# Redesigning a minibinder for a copper(I)-binding protein

The target is a copper(I)-binding protein from Nitrosomonadales, or possibly one domain of it.

Target sequence: MRYVIAIIMLFCATQAWAENVVVSDASARATAPGQESATIRLSITSKKEARLVAIVSPVAGAVEIHSMTHDKGVMKMRAIEFLQLPAGKMVKLGTSGNHLMLLNLKNPLKAGDNVPLTITVEFADKRKEKINVNVEVQSLSPSRNEHEHHTH

Starting binder: DEIIETLKRTATIIIFDLYNNGASEEELQEAAYYIRRYAAAVSPKAFKAVDPILLYILRFLEEND

A model of the two together, with the target as the first chain:
């Protein structure tokens, strides 16, 4: 019994390290009424120097990486063509700087939905790797928690 | 397009002004809804330009609040 459990744990650990690119902490939020775009938060780590060159999803007309600048009280977003992935460094999307944007959504995103992404990464030797990620959609914003607070 | 850029700027100004005057998340989302409706009435192109801007602004305010 113990040997089987140990073998299963070892097997799972080796599978987790078989890929050059790992995506983690992926999430999205439900869309508000009338909203046809969405942000996705995720982290991506590549074992080797690489760049993210494409992202697609069947739920959207386009998926883009946007950088933000603040210029004289106006927020400006600029689509960037690719995202550098330094070897061994975690790159975060959706917490400052660069954002992953779903554009022209075919349908609203609802809490509990799943958003499939296919991410294409290109390495220095021009080889490409595709990573399929399933992103869970969470509620648009925290609602008041009536069950944990006394209301009058 | 001059009209579209004006809409993006106006949307930004409206949302930041509401935020600076203490608008709640729900109030900001409601304002964004009506700005989207106005942009859609102008043109589909105007809506497609304004929609991601509003989303971005609201995420920015939430993360830097």
């Amino acid at each position: 019994m113990r040997y089987v459990i140990a073998i299963i744990m070892l097997f799972c650990a080796t599978q987790a390290w078989a890929e050059n690119v790992v995506v983690s902490d992926a999430s999205a939020r439900a869309t508000a009424p009338g909203q046809e775009s969405a942000t996705i938060r995720l982290s991506i780590t590549s074992k080797k120097e690489a760049r993210l060159v494409a992202i697609v999803s069947p739920v959207a007309g386009a998926v883009e990486i946007h950088s933000m600048t603040h210029d004289k009280g106006v927020m400006k977003m600029r689509a960037i063509e690719f995202l550098q992935l330094p070897a061994g460094k975690m790159v975060k999307l959706g917490t400052s700087g660069n954002h992953l944007m779903l554009l022209n959504l075919k349908n609203p995103l609802k809490a509990g939905d799943n958003v499939p992404l296919t991410i294409t990464v290109e390495f220095a030797d021009k080889r490409k790797e595709k990573i399929n990620v399933n992103v869970e959609v969470q509620s648009l914003s925290p609602s008041r928690n009536e069950h944990e607070h006394h209301t009058h | 397009d001059e009209i579209i850029e004006t809409l993006k700027r106006t949307a930004t100004i409206i949302i930041f002004d509401l935020y600076n005057n203490g608008a709640s998340e729900e109030e900001l989302q409601e304002a964004a809804y009506y700005i989207r409706r106005y942009a859609a009435a102008v043109s589909p192109k105007a809506f497609k330009a304004v929609d991601p801007i509003l989303l971005y602004i609201l995420r920015f305010l939430e993360e830097n609040d």

All structures and binding changes here are computed predictions, not lab measurements.

1. The starting binder is the first reference, the design to beat. Its Phe47 rests against target Glu36, and its Ile57 grazes target Met75. Is it true that F47L with I57V would impair recognition? Yes, predicted recognition falls sharply. The variant cannot be placed reliably on the target, so there are no new contacts to explain the loss or to single out either substitution.

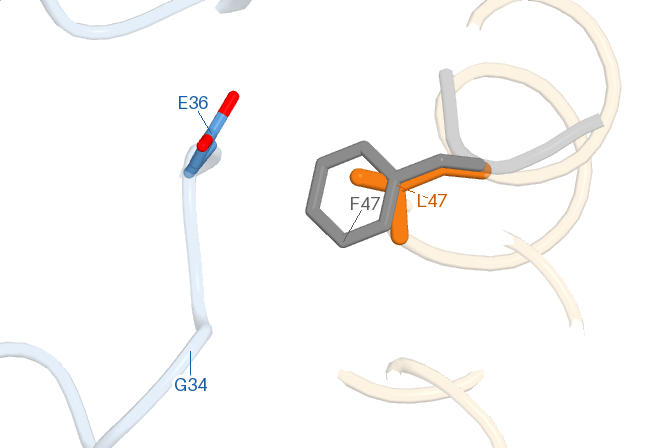
F47L near target Gly34 and Glu36, with the variant overlaid on the earlier pose, the old side chain gray, the new one orange and target residues blue. Throughout, dashed lines are the polar contacts of just the one model drawn; a bond that most other predictions lack is treated as absent in the text.

2. Binder Arg59, on the third helix, hydrogen-bonds to target Thr39 and lies against target Arg29. Is R59V likely to hurt the interaction? No, it is predicted to help, and the variant becomes the reference. Val59 only brushes those two residues. The likely benefit is the removal of a positive charge from beside another, which seems to outweigh the lost hydrogen bond.

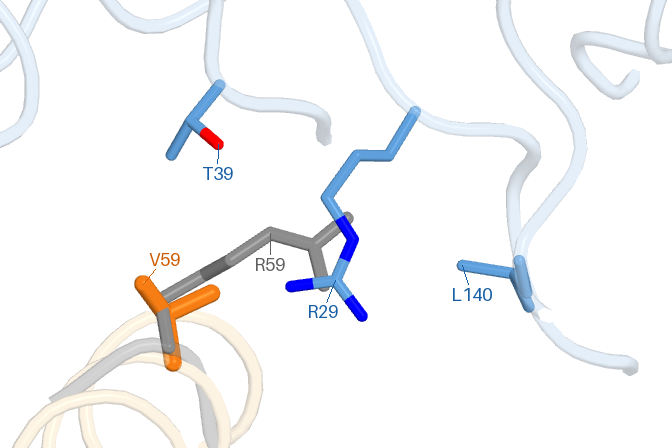
R59V beside target Arg29, Thr39 and Leu140.

3. Binder Phe47 contacts target Glu36, while binder Pro52 sits against target Met77 and Leu103. What do F47Y and P52W do to binding? They impair it severely in the prediction. Tyr47 keeps the Glu36 contact and hydrogen-bonds to the backbone of target Gly34, while Trp52 meets target His66 and Leu103. Binder Tyr56 also trades target Met75 for His66, suggesting that the added bulk disturbs the fit, though either substitution could be responsible.

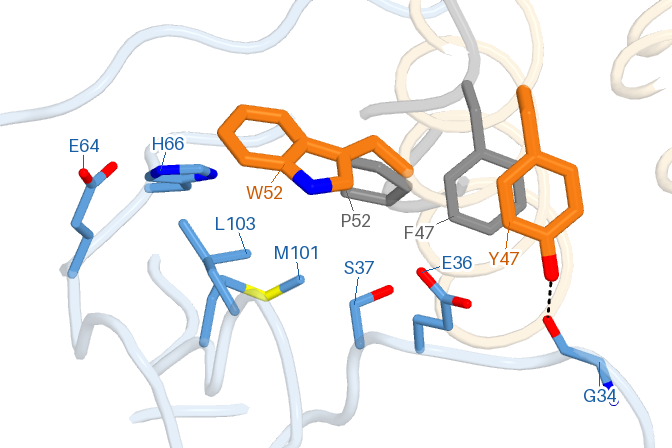
P52W and F47Y with target residues including Gly34, Glu36, His66 and Leu103.

4. Binder Tyr56 touches target Met68, Met75 and His99, binder Ile57 skims Met75, and binder Ile4 makes no consistent contact. Is binding better after I4V, Y56F and I57L? No, predicted binding is about the same, and the reference stays. Phe56 keeps Met68 and His99 but loses Met75, while Val4 and Leu57 behave like their predecessors. The tyrosine hydroxyl therefore appears dispensable.

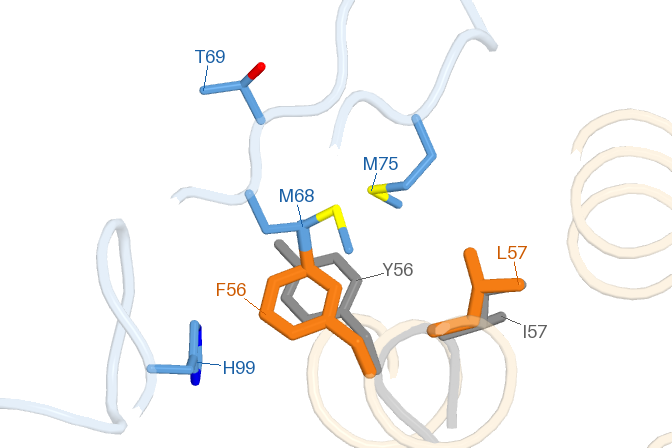
Y56F and I57L near target Met68, Met75 and His99.

5. Binder Glu62 and Glu63 form salt bridges with target Arg29 and Arg41, respectively, and binder Thr12 lightly touches target Gly73 and Met75. Which binds more strongly, the reference or a variant with T12M, E62Q and E63W? The reference, by a wide predicted margin. Gln62 hydrogen-bonds to Arg29, Trp63 lies against target Arg41, Gly94 and His99, and Met12 only grazes Met75. Giving up both charge pairs is a plausible cause, although the substitutions are not tested separately.

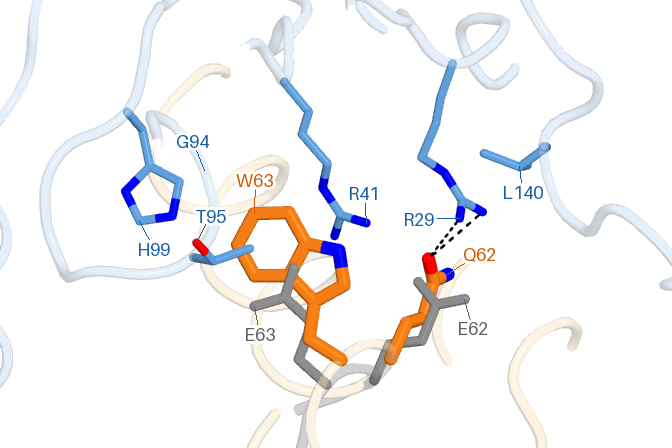
E63W and E62Q among target Arg29, Arg41, Gly94 and His99.

6. On the binder's second helix, Arg36 leans on target Gln35. Would R36Q impair recognition? It would, and the predicted loss is large. Binder Gln36 makes only glancing contact with target Pro33, Gly34 and Gln35, and closer contact between binder Thr12 and target Met75 does not compensate. Since this substitution stands alone, it suggests that arginine's reach or charge matters along this target loop.

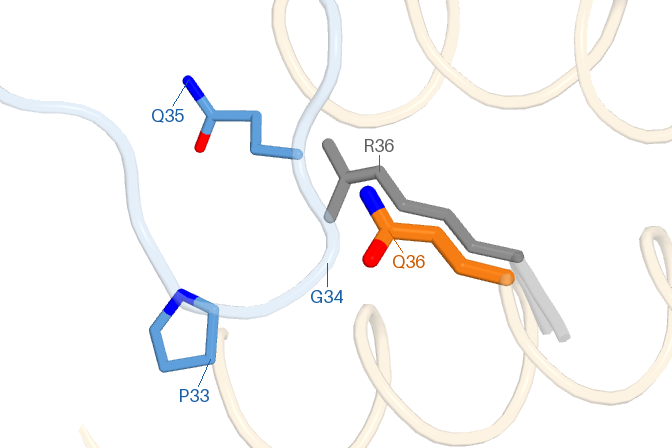
R36Q beside target Pro33, Gly34 and Gln35.

7. The ring of binder Phe47 lies against target Glu36. Is F47Y on its own likely to hurt the interaction? Yes, the modelled interaction is far poorer. Tyr47 again keeps Glu36 and hydrogen-bonds to the backbone of target Gly34, while binder Pro52 loses target Leu103. Accommodating the hydroxyl may shift the binder unfavorably, so a new hydrogen bond is no guarantee of a gain. This substitution could be enough to account for step 3.

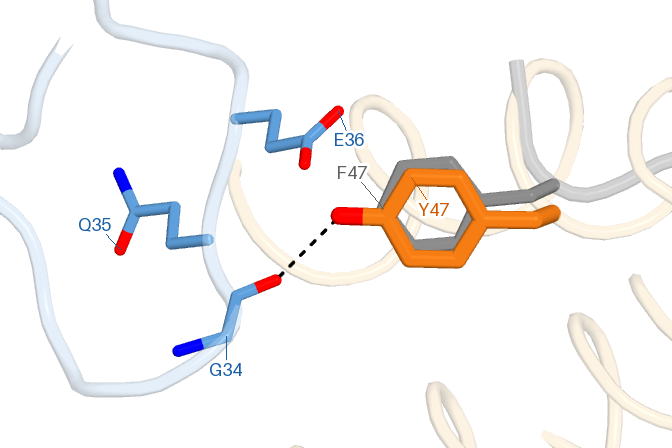
F47Y beside target Gly34, Gln35 and Glu36.

8. Binder Asp51 hydrogen-bonds to the backbone of target Glu36 and Ser37 and to the Ser37 side chain, while binder Arg36 contacts neighboring target Gln35. How do R36N and D51Q affect binding? Predicted binding drops steeply, and no dependable bound arrangement emerges. Aspartate's short, charged side chain is well suited to accepting hydrogen bonds from a loop, and glutamine may fit less well. However, replacing Arg36 is already costly in step 6, so the share due to D51Q is unknown.

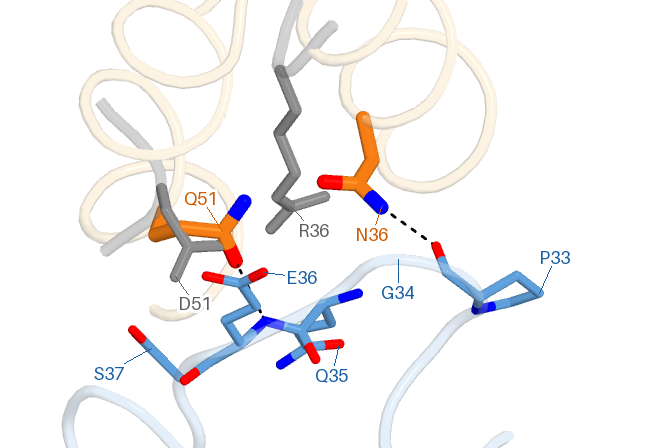
D51Q and R36N with the target loop from Pro33 to Ser37.

9. Binder Tyr56 contacts target Met68, Met75 and His99, and binder Phe60 contacts target His70 and Met75. Is binding better after Y56M and F60Y? Yes, it is predicted to improve, and both join R59V in the reference. Met56 nestles among target Met68, Met77, His99 and Met101, while Tyr60 covers Met68, His70 and Met75. Flexible methionine may follow this methionine-rich surface better than a rigid ring does, but the credit belongs to the pair.

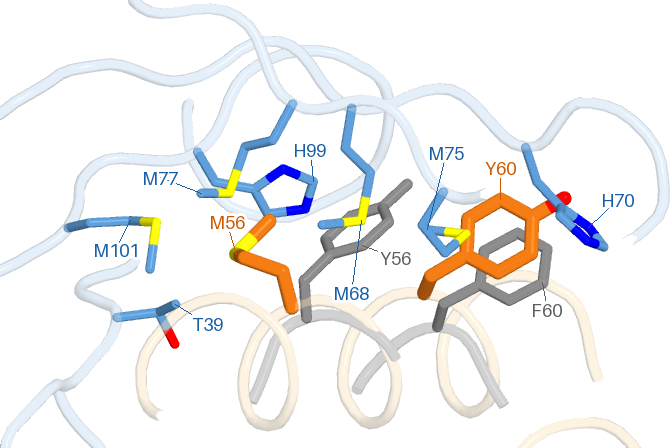
Y56M and F60Y against target Met68, His70, Met75, Met77, His99 and Met101.

10. Binder Met56 now occupies that patch, binder Phe16 touches target His70 and Met75, and binder Glu63 hydrogen-bonds to target His99. How does a variant with F16L, M56Y and E63D rank against the reference? The reference is predicted to bind far more strongly. Leu16 loses His70, Tyr56 gains Met75 but loses target His99 and Met101, and Asp63 pairs with target Arg41 instead of His99. Reduced contact with the histidines may explain the combined loss.

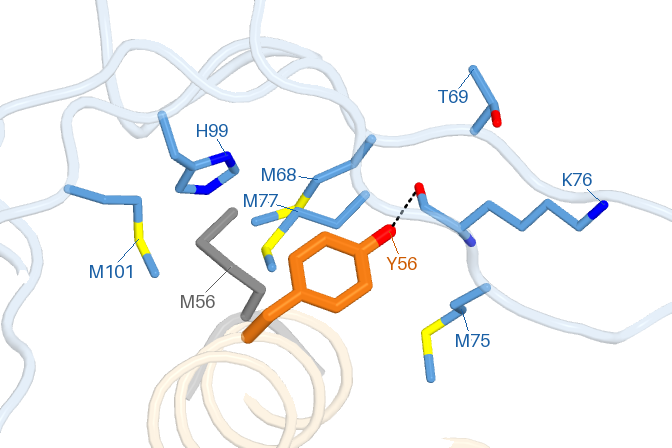
M56Y among target Met68, Met75, Met77, His99 and Met101.

11. Binder Ile53 rests on target Met77. Is it true that I53T would impair recognition? No, predicted recognition holds steady, and the reference keeps its isoleucine. The smaller, more polar Thr53 hardly reaches Met77, which suggests that close packing at this position contributes little in this design.

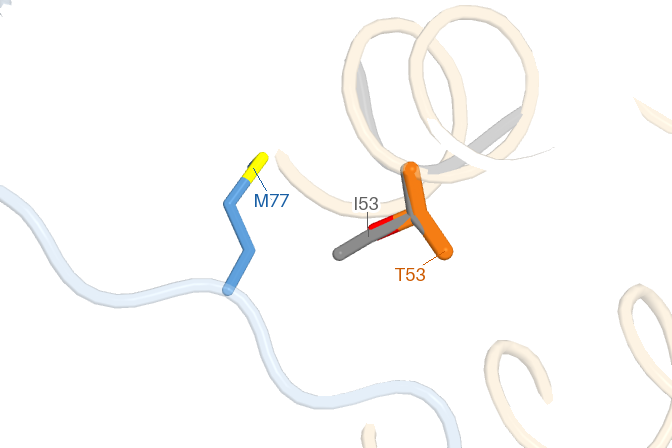
I53T next to target Met77.

12. Binder Pro52 touches target Leu103 in the current reference. Is P52V likely to harm the interaction? No, the interaction is expected to stay much the same, and the substitution is not adopted at this step. Val52 contacts target Met77 instead, and a salt bridge appears between binder Glu25 and target Arg29. Swapping one hydrophobic contact for another may be an even trade, and the added bridge brings no evident benefit.

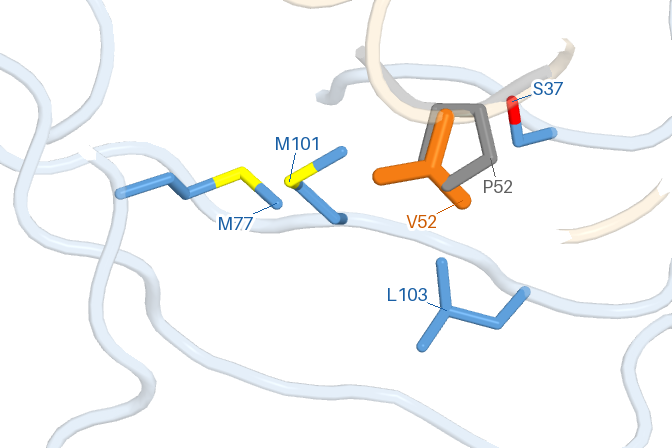
P52V near target Ser37, Met77, Met101 and Leu103.

13. Binder Glu62 pairs with target Arg29, binder Glu63 hydrogen-bonds to target His99, and binder Glu26 has no lasting target contact. What is the effect of E26F, E62D and E63H? They weaken predicted binding. Asp62 preserves the salt bridge and Phe26 stays out of contact, but His63 leaves His99 for the backbone of target Gly94. That switch is the most visible candidate for the loss, though the other substitutions may contribute.

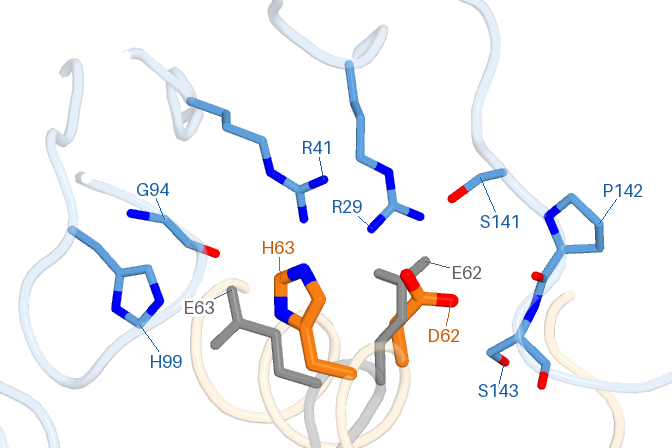
E63H and E62D with target residues including Arg29, Arg41, Gly94 and His99.

14. Binder Pro52 contacts target Leu103, binder Ile57 contacts target Met75, and binder Leu58 has no regular partner on the target. Is binding better after P52V, I57T and L58I? Yes, the prediction improves, and all three enter the reference. Val52 meets target Met77, Thr57 grazes Met75, and Ile58 brushes target Arg29. Elsewhere, binder Glu25 and Val59 engage Arg29, and binder Gln29 settles against target Ala32. P52V alone is neutral despite also producing the Glu25 salt bridge, so the gain probably needs at least one of its companions, perhaps through a small shift in how the helices sit.

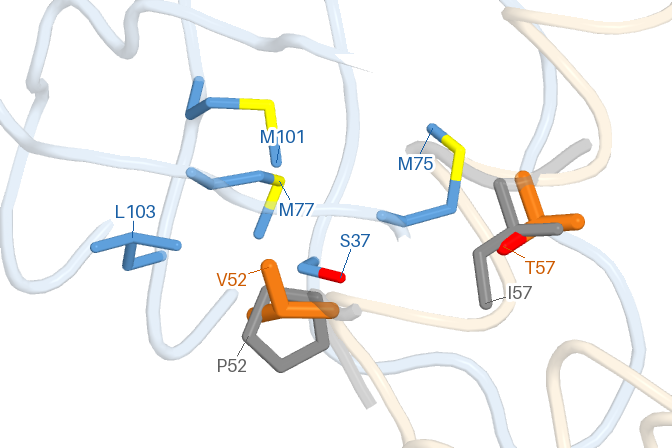
P52V and I57T near target Met75, Met77 and Leu103.

15. Binder Leu55 lies across target Ser37, Ala38 and Thr39, while binder Glu25 pairs with target Arg29 and touches target Ser141. Which binds more strongly, a variant with E25Q and L55R or the reference? The reference is far ahead in the prediction. Gln25 keeps Ser141 but loses the salt bridge, Arg55 contacts target Ala38 and Met101, and binder Val59 moves from Arg29 to Thr39. Removing a negative charge and adding a positive one near Arg29 is probably unfavorable, echoing step 2, and losing leucine's fit may add to the cost.

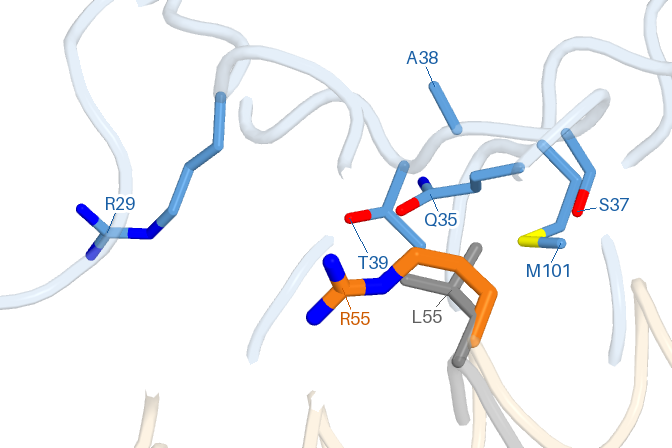
L55R among target Arg29, Ser37, Ala38, Thr39 and Met101.

16. Binder Ile53 touches target Met75 and Met77, binder Met56 sits among target Met68, Met77, His99 and Met101, and binder Val59 rests on target Arg29. Would I53L, M56Y and V59N impair recognition? Yes, predicted recognition declines. Leu53 keeps the same partners, but Tyr56 loses Met77 and Met101. Asn59 hydrogen-bonds to target Arg29 and Thr39, while binder Glu62 loses its bridge to Arg29 and binder Glu63 swaps its His99 hydrogen bond for a bridge to target Arg41. Binder Tyr60 also loses Met68. The new polar contacts apparently fail to repay what the three substitutions give up.

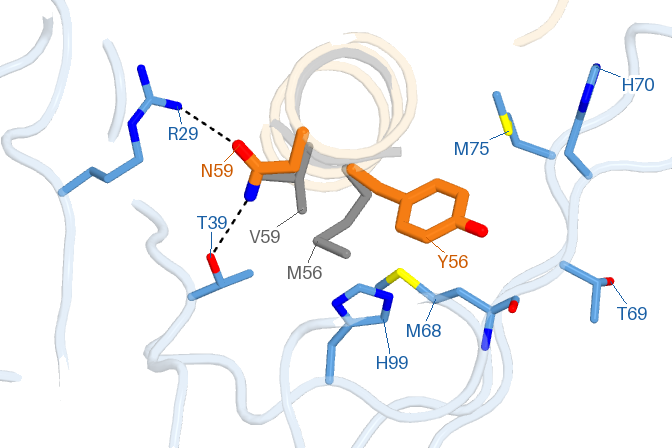
M56Y and V59N with target residues including Arg29, Thr39, Met68 and His99.

The best design overall is the reference from step 14. It carries P52V, Y56M, I57T, L58I, R59V and F60Y, has a confidently modelled interface, and is predicted to bind far better than the start.

Final binder: DEIIETLKRTATIIIFDLYNNGASEEELQEAAYYIRRYAAAVSPKAFKAVDVILLMTIVYLEEND

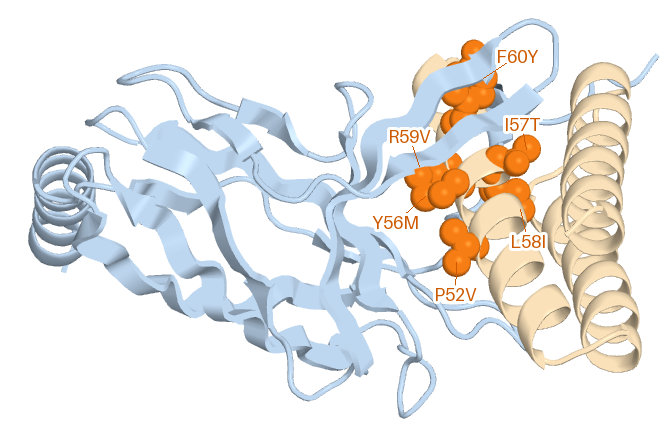
The final complex, with the target pale blue, the binder pale orange and side chains that differ from the start shown as orange spheres.

Along the target loop from Pro33 to Ser37, the predictions favor keeping binder Arg36, Phe47 and Asp51. The evidence is clearest for the long, basic side chain at 36 and the plain aromatic ring at 47, where single substitutions are very costly. The case for hydrogen-bonding Asp51, and for nonpolar Leu55 nearby, rests on contacts and combined substitutions.

On the target's methionine and histidine patch, the predictions favor flexible binder Met56 together with aromatic Tyr60, flanked by Phe16 and Glu63. Binder position 53 is more forgiving, and 52 accepts proline or valine. Around target Arg29, they favor a small nonpolar side chain at binder position 59, with acidic partners at 25 and 62.

The changes to avoid, on these predictions, are positive charge near target Arg29, a hydroxyl on the ring at binder position 47, and a shorter, neutral residue at binder position 36. Combinations that replace binder Glu63 or restore Tyr56 also fare poorly, even when they add hydrogen bonds or salt bridges.